# Reshaping a minibinder against RusA

Our target is the Holliday junction resolvase RusA, a prophage-encoded endonuclease from Succinivibrio.

Target sequence: MKISFFVPGKPRGKGRPRFFKGHAVTDSKTREYEALVGERAQAAMNDLARCIGLKEADAIIDKPCDVYVVAFFAVPKSYSKVKRECALNQVLKPNKPDADNIAKIVLDGMNGIAFSDDAHVWRVVCEKRYSDTIEGVQVNVYWEEV

Starting minibinder: SVRKKIEKLFKAIDVEFEAVLDLIFSNKSTNKQAEKAINLFEEIMKKGVKEIRKKIKKGDKELEEKADNQEEFVEDKTKDLRELLEYRKEFQ

This is the structural model for those sequences.
């Protein structure tokens, strides 16, 4: 079993929370991106449920699954021609956000939507790549058929 | 059996969808090449559903519904690929 979805826009990460007056604070763009992850995951789950003849509520993953994440970053316009070519040939890799923070926002966005509990995710692979054709995050989730 | 052909088609749709995704994500593909690949994906996968329908025993509502679900899945995946290509065009 597999779902696949794309989250458009500049890839964002969800790092350690900042605290203000004892409460965790996350900026609005990070919250919006996490919500967009959830929207795209829900659409993919709904499409799968329809395809296999299940009700949407019955399609949720409640077993071990793998998550694969590829974040595509625009090559900065300030790069020289040579540096741009290195980025596009994957010799040069994006530094920020950290790959684990990108994985975190993706998993949090899917939690309660694609899978019942992120504890079911036993393997996460997250890659960062430069691109001049697309910007966003591609997500694939795999699990055994019921 | 026809059930096994439907399962095989579902897996084939996933494989070909990933191949078209890889083409769209490629730094070297053109928008014209990507558009052609999407149209070919839809054409081939819908033809696969059509061939399966020919093998369904007349009046077998369960298998006809499964074939309908597969065709809708092809349409959903084709829509996803077209939306992604439109986003890519805007990014350029």
């Amino acid at each position: 079993m597999k779902i696949s979805f794309f989250v458009p826009g500049k890839p964002r990460g969800k790092g350690r929370p900042r605290f203000f007056k004892g409460h965790a604070v996350t900026d609005s763009k990070t919250r919006e991106y996490e919500a967009l992850v959830g929207e795209r995951a829900q659409a993919a789950m709904n499409d799968l449920a329809r395809c296999i003849g299940l009700k949407e509520a019955d399609a949720i993953i409640d077993k071990p699954c793998d998550v694969y994440v590829v974040a595509f970053f625009a090559v900065p316009k300030s790069y020289s021609k040579v540096k741009r070519e290195c980025a596009l040939n994957q010799v040069l890799k994006p530094n920020k956000p950290d790959a684990d923070n990108i994985a975190k926002i993706v998993l949090d966005g899917m939690n309660g939507i694609a899978f019942s509990d992120d504890a079911h995710v036993w393997r996460v692979v997250c890659e960062k790549r430069y691109s001049d054709t697309i910007e966003g995050v591609q997500v694939n989730v795999y699990w055994e058929e019921v | 059996s026809v059930r096994k052909k439907i399962e095989k088609l579902f897996k084939a749709i996933d494989v070909e969808f990933e191949a078209v995704l890889d083409l769209i994500f490629s730094n070297k593909s053109t928008n014209k090449q990507a558009e052609k690949a999407i149209n070919l994906f839809e054409e081939i996968m819908k033809k696969g559903v059509k061939e399966i329908r020919k093998k369904i025993k007349k009046g077998d509502k369960e298998l006809e519904e499964k074939a309908d679900n597969q065709e809708e899945f092809v349409e959903d995946k084709t829509k996803d690929l077209r939306e992604l290509l439109e986003y890519r065009k805007e990014f350029q």

Nothing here is measured in a laboratory: every structure and every effect on binding is a computational prediction.

## 1. F91->E

We begin in the binder's third helix, replacing aromatic F91 with glutamate. The starting design has no reliable placement on RusA, so we cannot say what F91 touches. The swap is predicted to be harmful. This variant cannot be placed either, leaving no contacts to explain why, and the starting design remains our best so far, the incumbent.

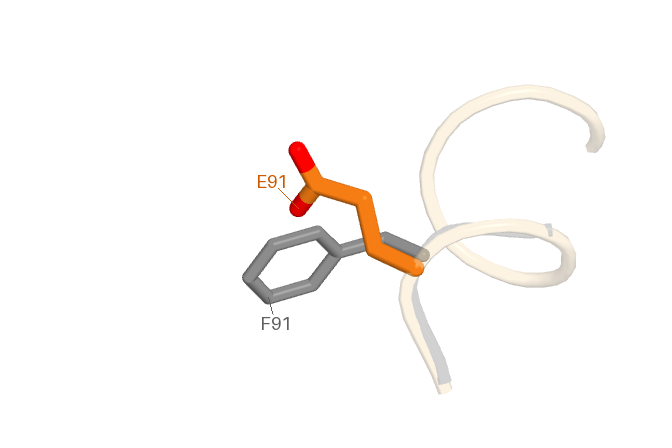
F91->E, with the old binder laid onto the new pose, old side chain gray and new orange; target residues, blue elsewhere, are too distant to draw. Dashes in these pictures mark polar contacts in a single prediction; a bond that most other predictions lack is treated as absent in the text.

## 2. S26->P

Next, binder loop residue S26, whose partners are also unknown, becomes proline. The prediction is harmful, and the pose stays uncertain. Proline may restrict the loop unfavorably, but we have no contacts to check that against.

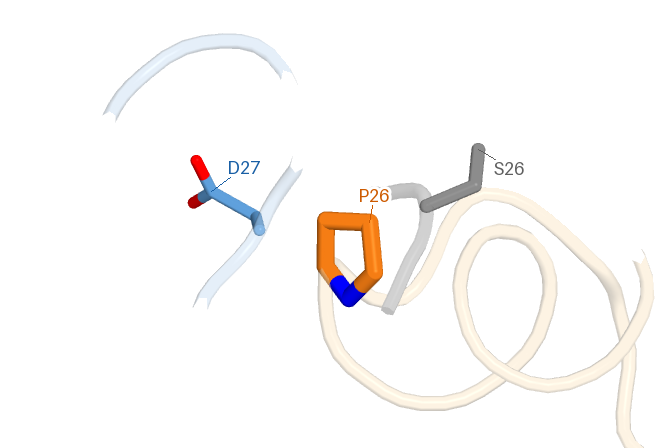
S26->P near target D27, with the old binder laid onto the new pose.

## 3. F10->W

In the binder's first helix, F10, again without known partners, grows into tryptophan. This is predicted to be helpful and gives us a new incumbent. The binder now has a credible pose, with W10 resting against target C51. Perhaps the larger ring supplies enough nonpolar surface to settle it there.

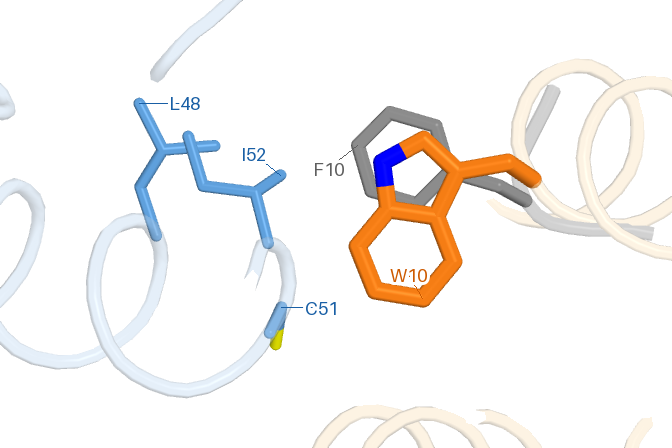
F10->W beside target L48, C51 and I52.

## 4. F91->M and Q92->R

Now take two swaps at the binder's end. F91, which lies against target A74 and the loop from D132 to E135, becomes methionine; Q92, which grazes target D132 and T133, becomes arginine. Together they are predicted to be very harmful, and the pose becomes uncertain. Losing the ring is a plausible cause, but we cannot separate the two effects.

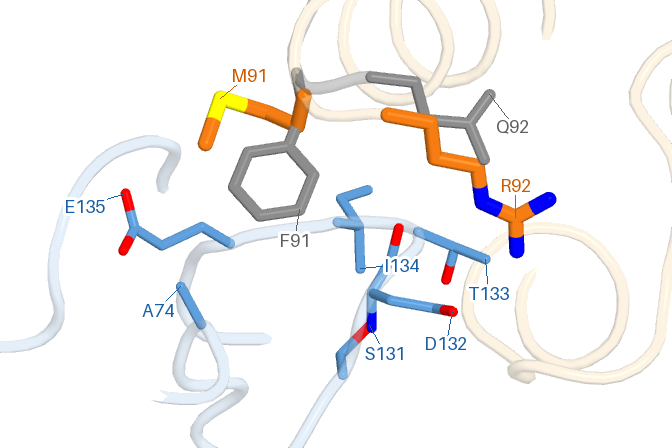
F91->M and Q92->R laid onto the earlier pose, near target A74 and S131 through E135.

## 5. L84->E

L84, in the binder's third helix, sits against target F6 and I134. What happens with glutamate there? The change is predicted to be severely harmful, leaving no dependable pose. Burying a charge against these nonpolar side chains probably costs too much.

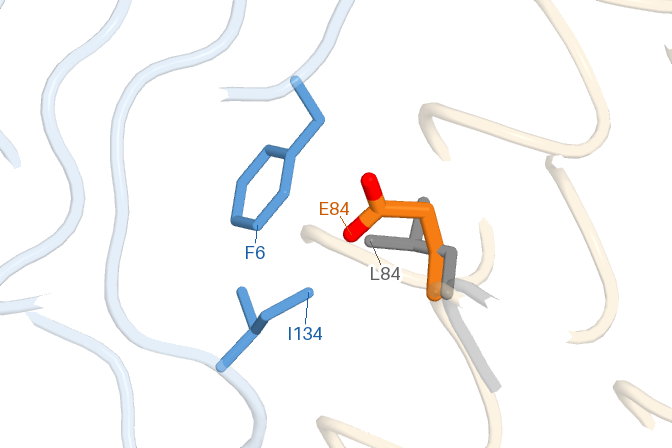
L84->E laid onto the earlier pose, beside target F6 and I134.

## 6. K11->F

Here phenylalanine replaces K11, a first-helix residue with no consistent target contact. The swap is predicted to be harmless, with no real gain, so we keep lysine. F11 finds no steady partner either, which may be why. Elsewhere, binder D76 meets target D47, while binder E18 loses its hydrogen bond to target Y142.

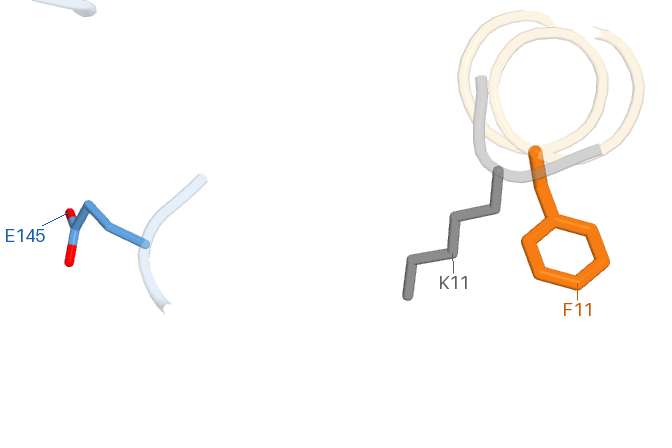
K11->F with target E145.

## 7. E72->L

Binder E72, in the third helix, leans on target R50 and forms a salt bridge with it. Leucine in its place is predicted to be helpful, and we carry it forward. L72 gives up the charge pairing but touches both R50 and C51, while binder L84 slips off target I134. Nonpolar coverage here seems worth more than the salt bridge.

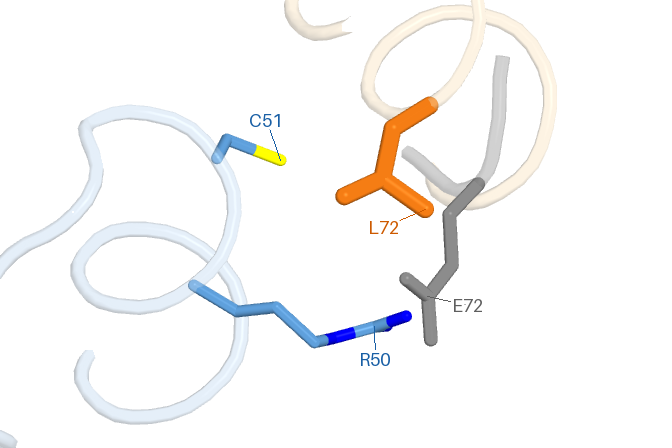
E72->L beside target R50 and C51.

## 8. F25->R

At the end of the binder's first helix, F25 nestles among target F6, F72, I134 and Q138. We swap it for arginine. The prediction is strongly harmful, and the binder can no longer be placed reliably. This largely hydrophobic patch presumably offers little to compensate a buried charge.

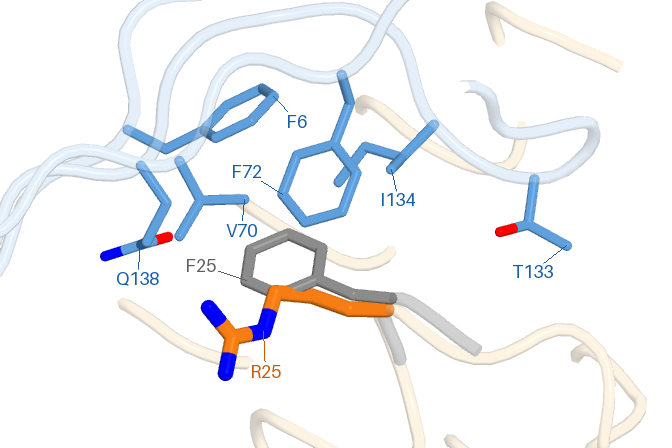
F25->R among target F6, F72, I134 and Q138.

## 9. N27->K

Binder loop residue N27 hydrogen-bonds to target S131 and to the backbone of target L88 and D132. Lysine here is predicted to be very harmful. No trustworthy pose emerges; a long, charged side chain may fit poorly where the compact amide sits.

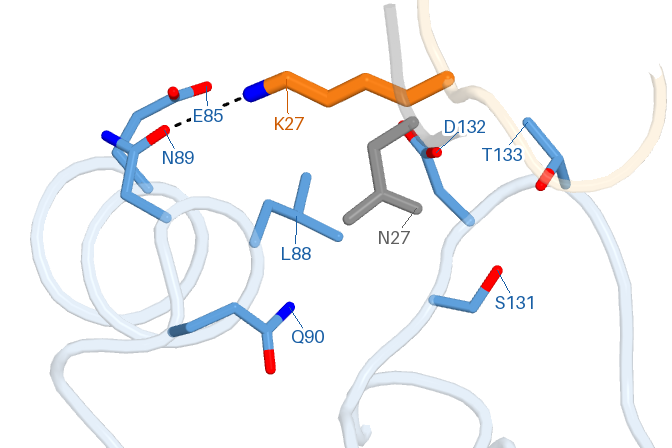
N27->K near target L88, S131, D132 and T133.

## 10. K77->Y

In the third helix, binder K77 only brushes target S4. Making it tyrosine is predicted to be harmful, so the incumbent stands. Y77 makes a similarly faint contact with target K2, and such marginal contacts do not explain the decline.

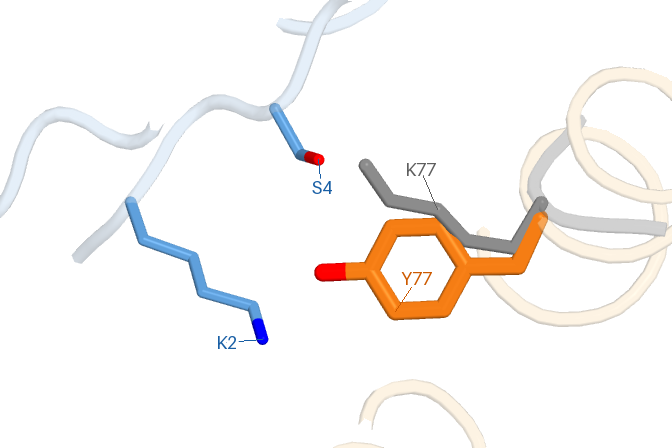
K77->Y near target K2 and S4.

## 11. D14->E

Binder D14, in the first helix, lies against target K2. Glutamate keeps its charge and adds one methylene. The swap is predicted to be helpful and joins the incumbent. E14 retains the contact and adds a backbone hydrogen bond with K2. Binder W10 now engages both C51 and I52 on the target, and binder L84 regains target I134, suggesting better seating overall.

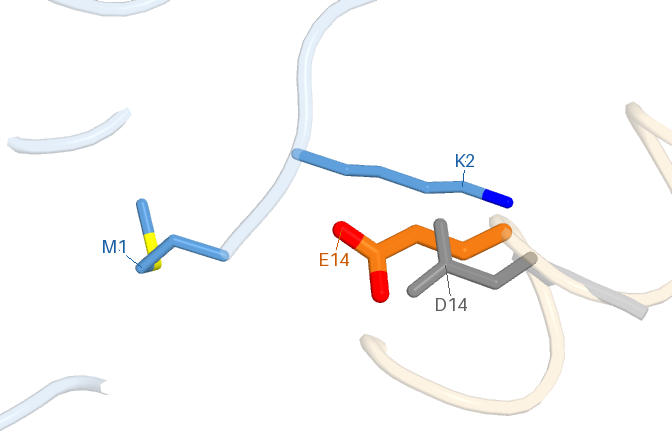
D14->E beside target M1 and K2.

## 12. F25->L

We return to binder F25, still against target F6, F72, I134 and Q138, this time with leucine. The prediction is helpful, and this variant takes over. L25 keeps the same partners; binder L21 reaches target Q138, and binder K79 pairs with target D47. A smaller hydrophobe may let the helices settle differently. Notice that binder N27 loses its hydrogen bonds to the target, so they appear dispensable here.

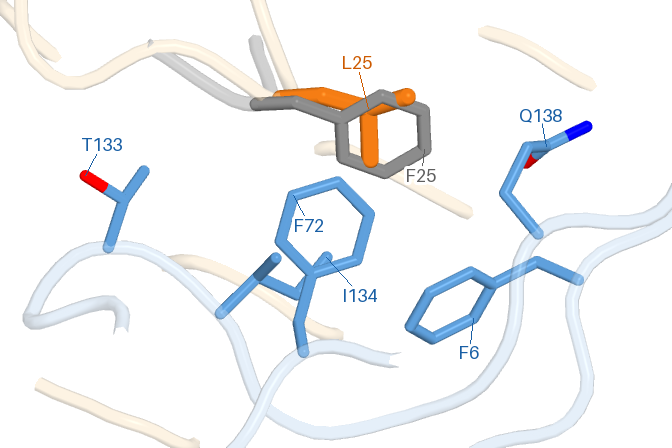
F25->L among target F6, F72, I134 and Q138.

## 13. D76->V

Binder D76, in the third helix, has mixed company: it forms a salt bridge with target R50 but presses against the similarly charged target D47. Valine here is predicted to be very harmful, with no reliable pose. In this incumbent, removing the repulsion apparently cannot make up for losing the bridge.

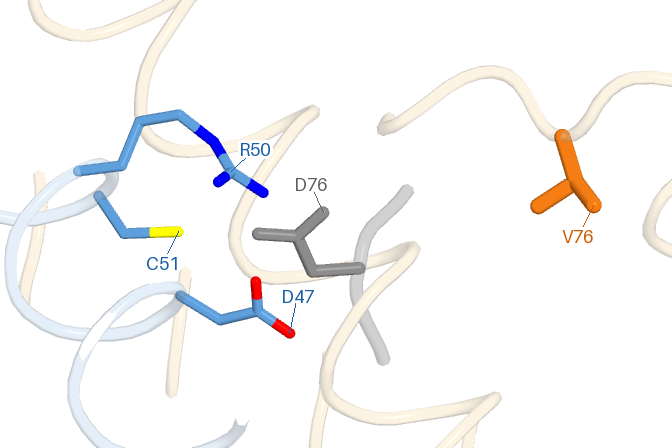
D76->V laid onto the earlier pose, near target D47, R50 and C51.

## 14. F17->H

In the first helix, binder F17 rests on target S4. Histidine is predicted to be harmless but no improvement, and we retain phenylalanine. H17 just skims target K2 and S4. Binder E14 gains backbone hydrogen bonding with K2 while binder K79 loses its bridge to target D47, changes that may roughly cancel.

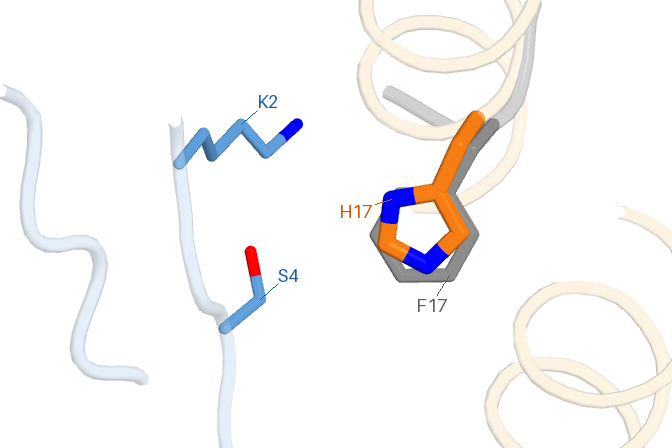
F17->H near target K2 and S4.

## 15. L25->Y

Now tyrosine replaces binder L25 amid target F6, F72, I134 and Q138. It is predicted to be markedly harmful. Y25 keeps those neighbors and even adds a hydrogen bond to Q138 and a backbone one with target T133. However, binder S26 loses its backbone bond to T133, and binder K79 its bridge to target D47. Bulkier and more polar than leucine or phenylalanine, tyrosine may push the interface out of register.

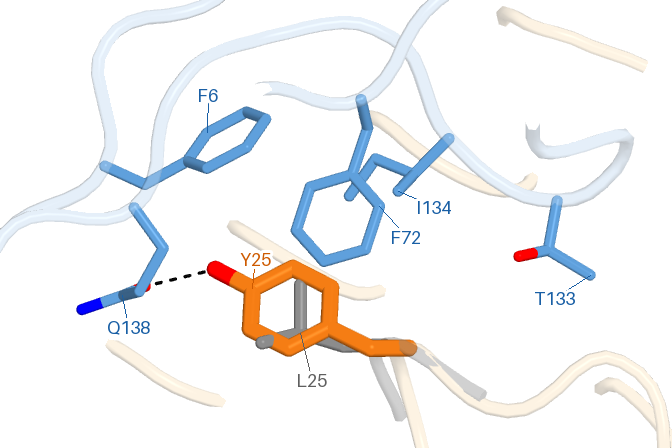
L25->Y among target F6, F72, T133, I134 and Q138.

## 16. L72->R

Binder L72 covers target R50 and C51, and we exchange it for arginine. The predicted effect is very harmful. R72 touches only R50; binder W10 also loses target I52, and binder K79 its bridge to target D47. As with glutamate, a charged residue here misses C51, and this one may also repel R50.

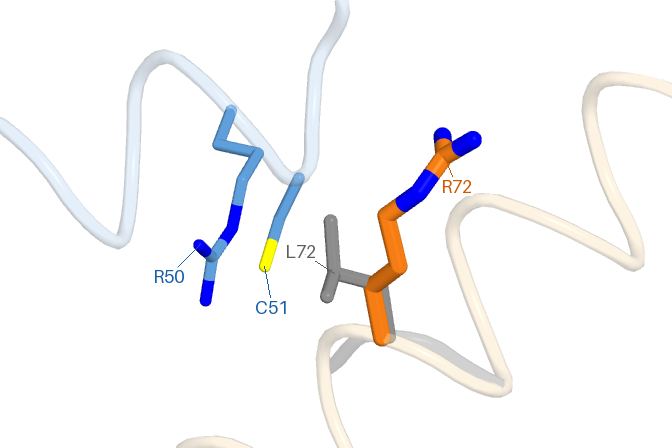
L72->R beside target R50 and C51.

## 17. D76->V and K79->R

This variant combines two third-helix swaps. Binder D76, bridging to target R50 and crowding target D47, becomes valine; binder K79, paired with D47, becomes arginine. The combination is predicted to be helpful and becomes the incumbent. V76 lies against target D47 and C51, while R79 maintains the bridge to D47 despite sitting near the positive R50.

Recall that valine alone fares very badly in the same background. Arginine's broad guanidinium group may hold D47 well enough for valine's packing to pay off, though we never see K79->R alone.

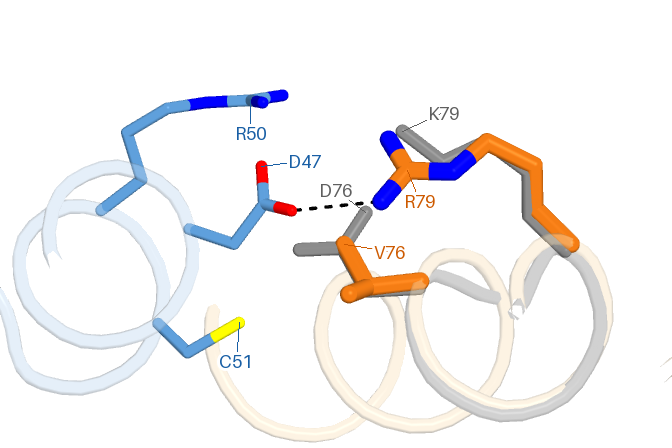
D76->V and K79->R near target D47, R50 and C51.

## 18. K77->Y

With its neighbors changed, binder K77 has no consistent target contact, and we revisit tyrosine. Again it is predicted to be harmful. Y77 grazes target K2. Binder F17, E18 and L25 gain contacts with target K2, Y142 and T133 respectively, but binder W10 leaves target C51 and I52, a loss that may outweigh them.

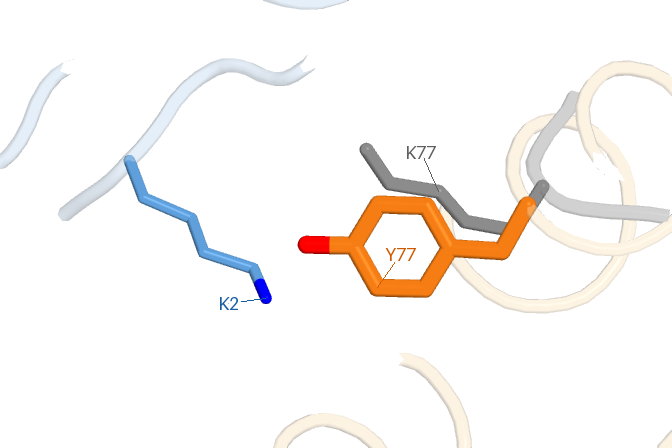
K77->Y near target K2.

## 19. L21->Q

In the first helix, binder L21 touches target Q138. Glutamine is predicted to be harmless, leaving things about level, so the incumbent stays. Q21 keeps that contact and hydrogen-bonds to target S4, while binder E18 bonds to target Y142. These bonds may merely repay the cost of taking polar groups out of water.

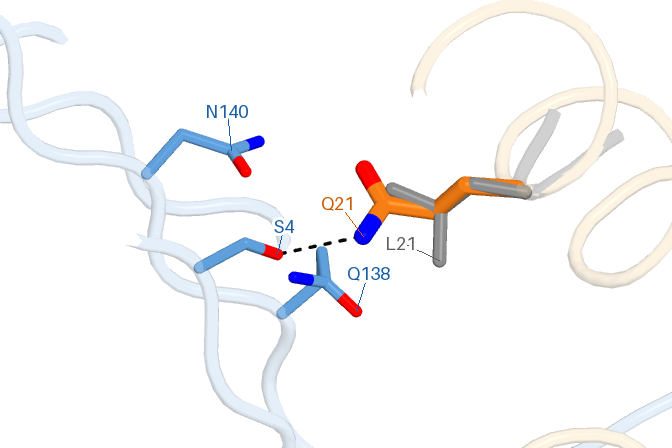
L21->Q near target S4, Q138 and N140.

## The final design and what RusA wants

Our best design is variant 17, carrying F10->W, D14->E, F25->L, E72->L, D76->V and K79->R. It is predicted to be far better than the start, with a confidently modelled interface.

Final sequence: SVRKKIEKLWKAIEVEFEAVLDLILSNKSTNKQAEKAINLFEEIMKKGVKEIRKKIKKGDKELEEKADNQELFVEVKTRDLRELLEYRKEFQ

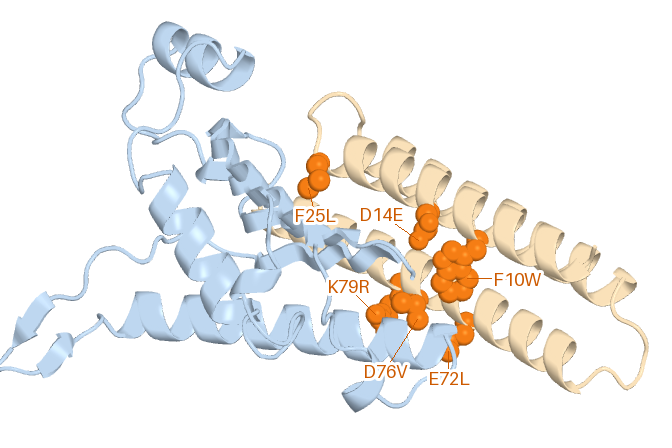
The final complex, with the target pale blue, the binder pale orange and side chains that differ from the start as orange spheres.

So what should you take away? The predictions favor nonpolar coverage of two target regions. Around target C51, binder W10, L72, F73 and V76 supply it, with tryptophan preferred over phenylalanine at 10 and leucine over either charge at 72. Around target F6, F72 and I134, they favor binder L25 and L84, with leucine ahead of phenylalanine at 25. Nearby, binder Y87 meets target F6, P8 and R40, and aromatic F91 lies along the target's D132 to E135 loop.

At the polar edges, the predictions favor glutamate at binder 14 facing target K2, and arginine at 79 facing target D47, together with valine at 76. They argue against that valine alone, charge in place of the leucines at 25, 72 and 84, tyrosine at 25 or 77, and lysine at 27. Above all, they favor keeping both nonpolar regions seated over collecting extra hydrogen bonds.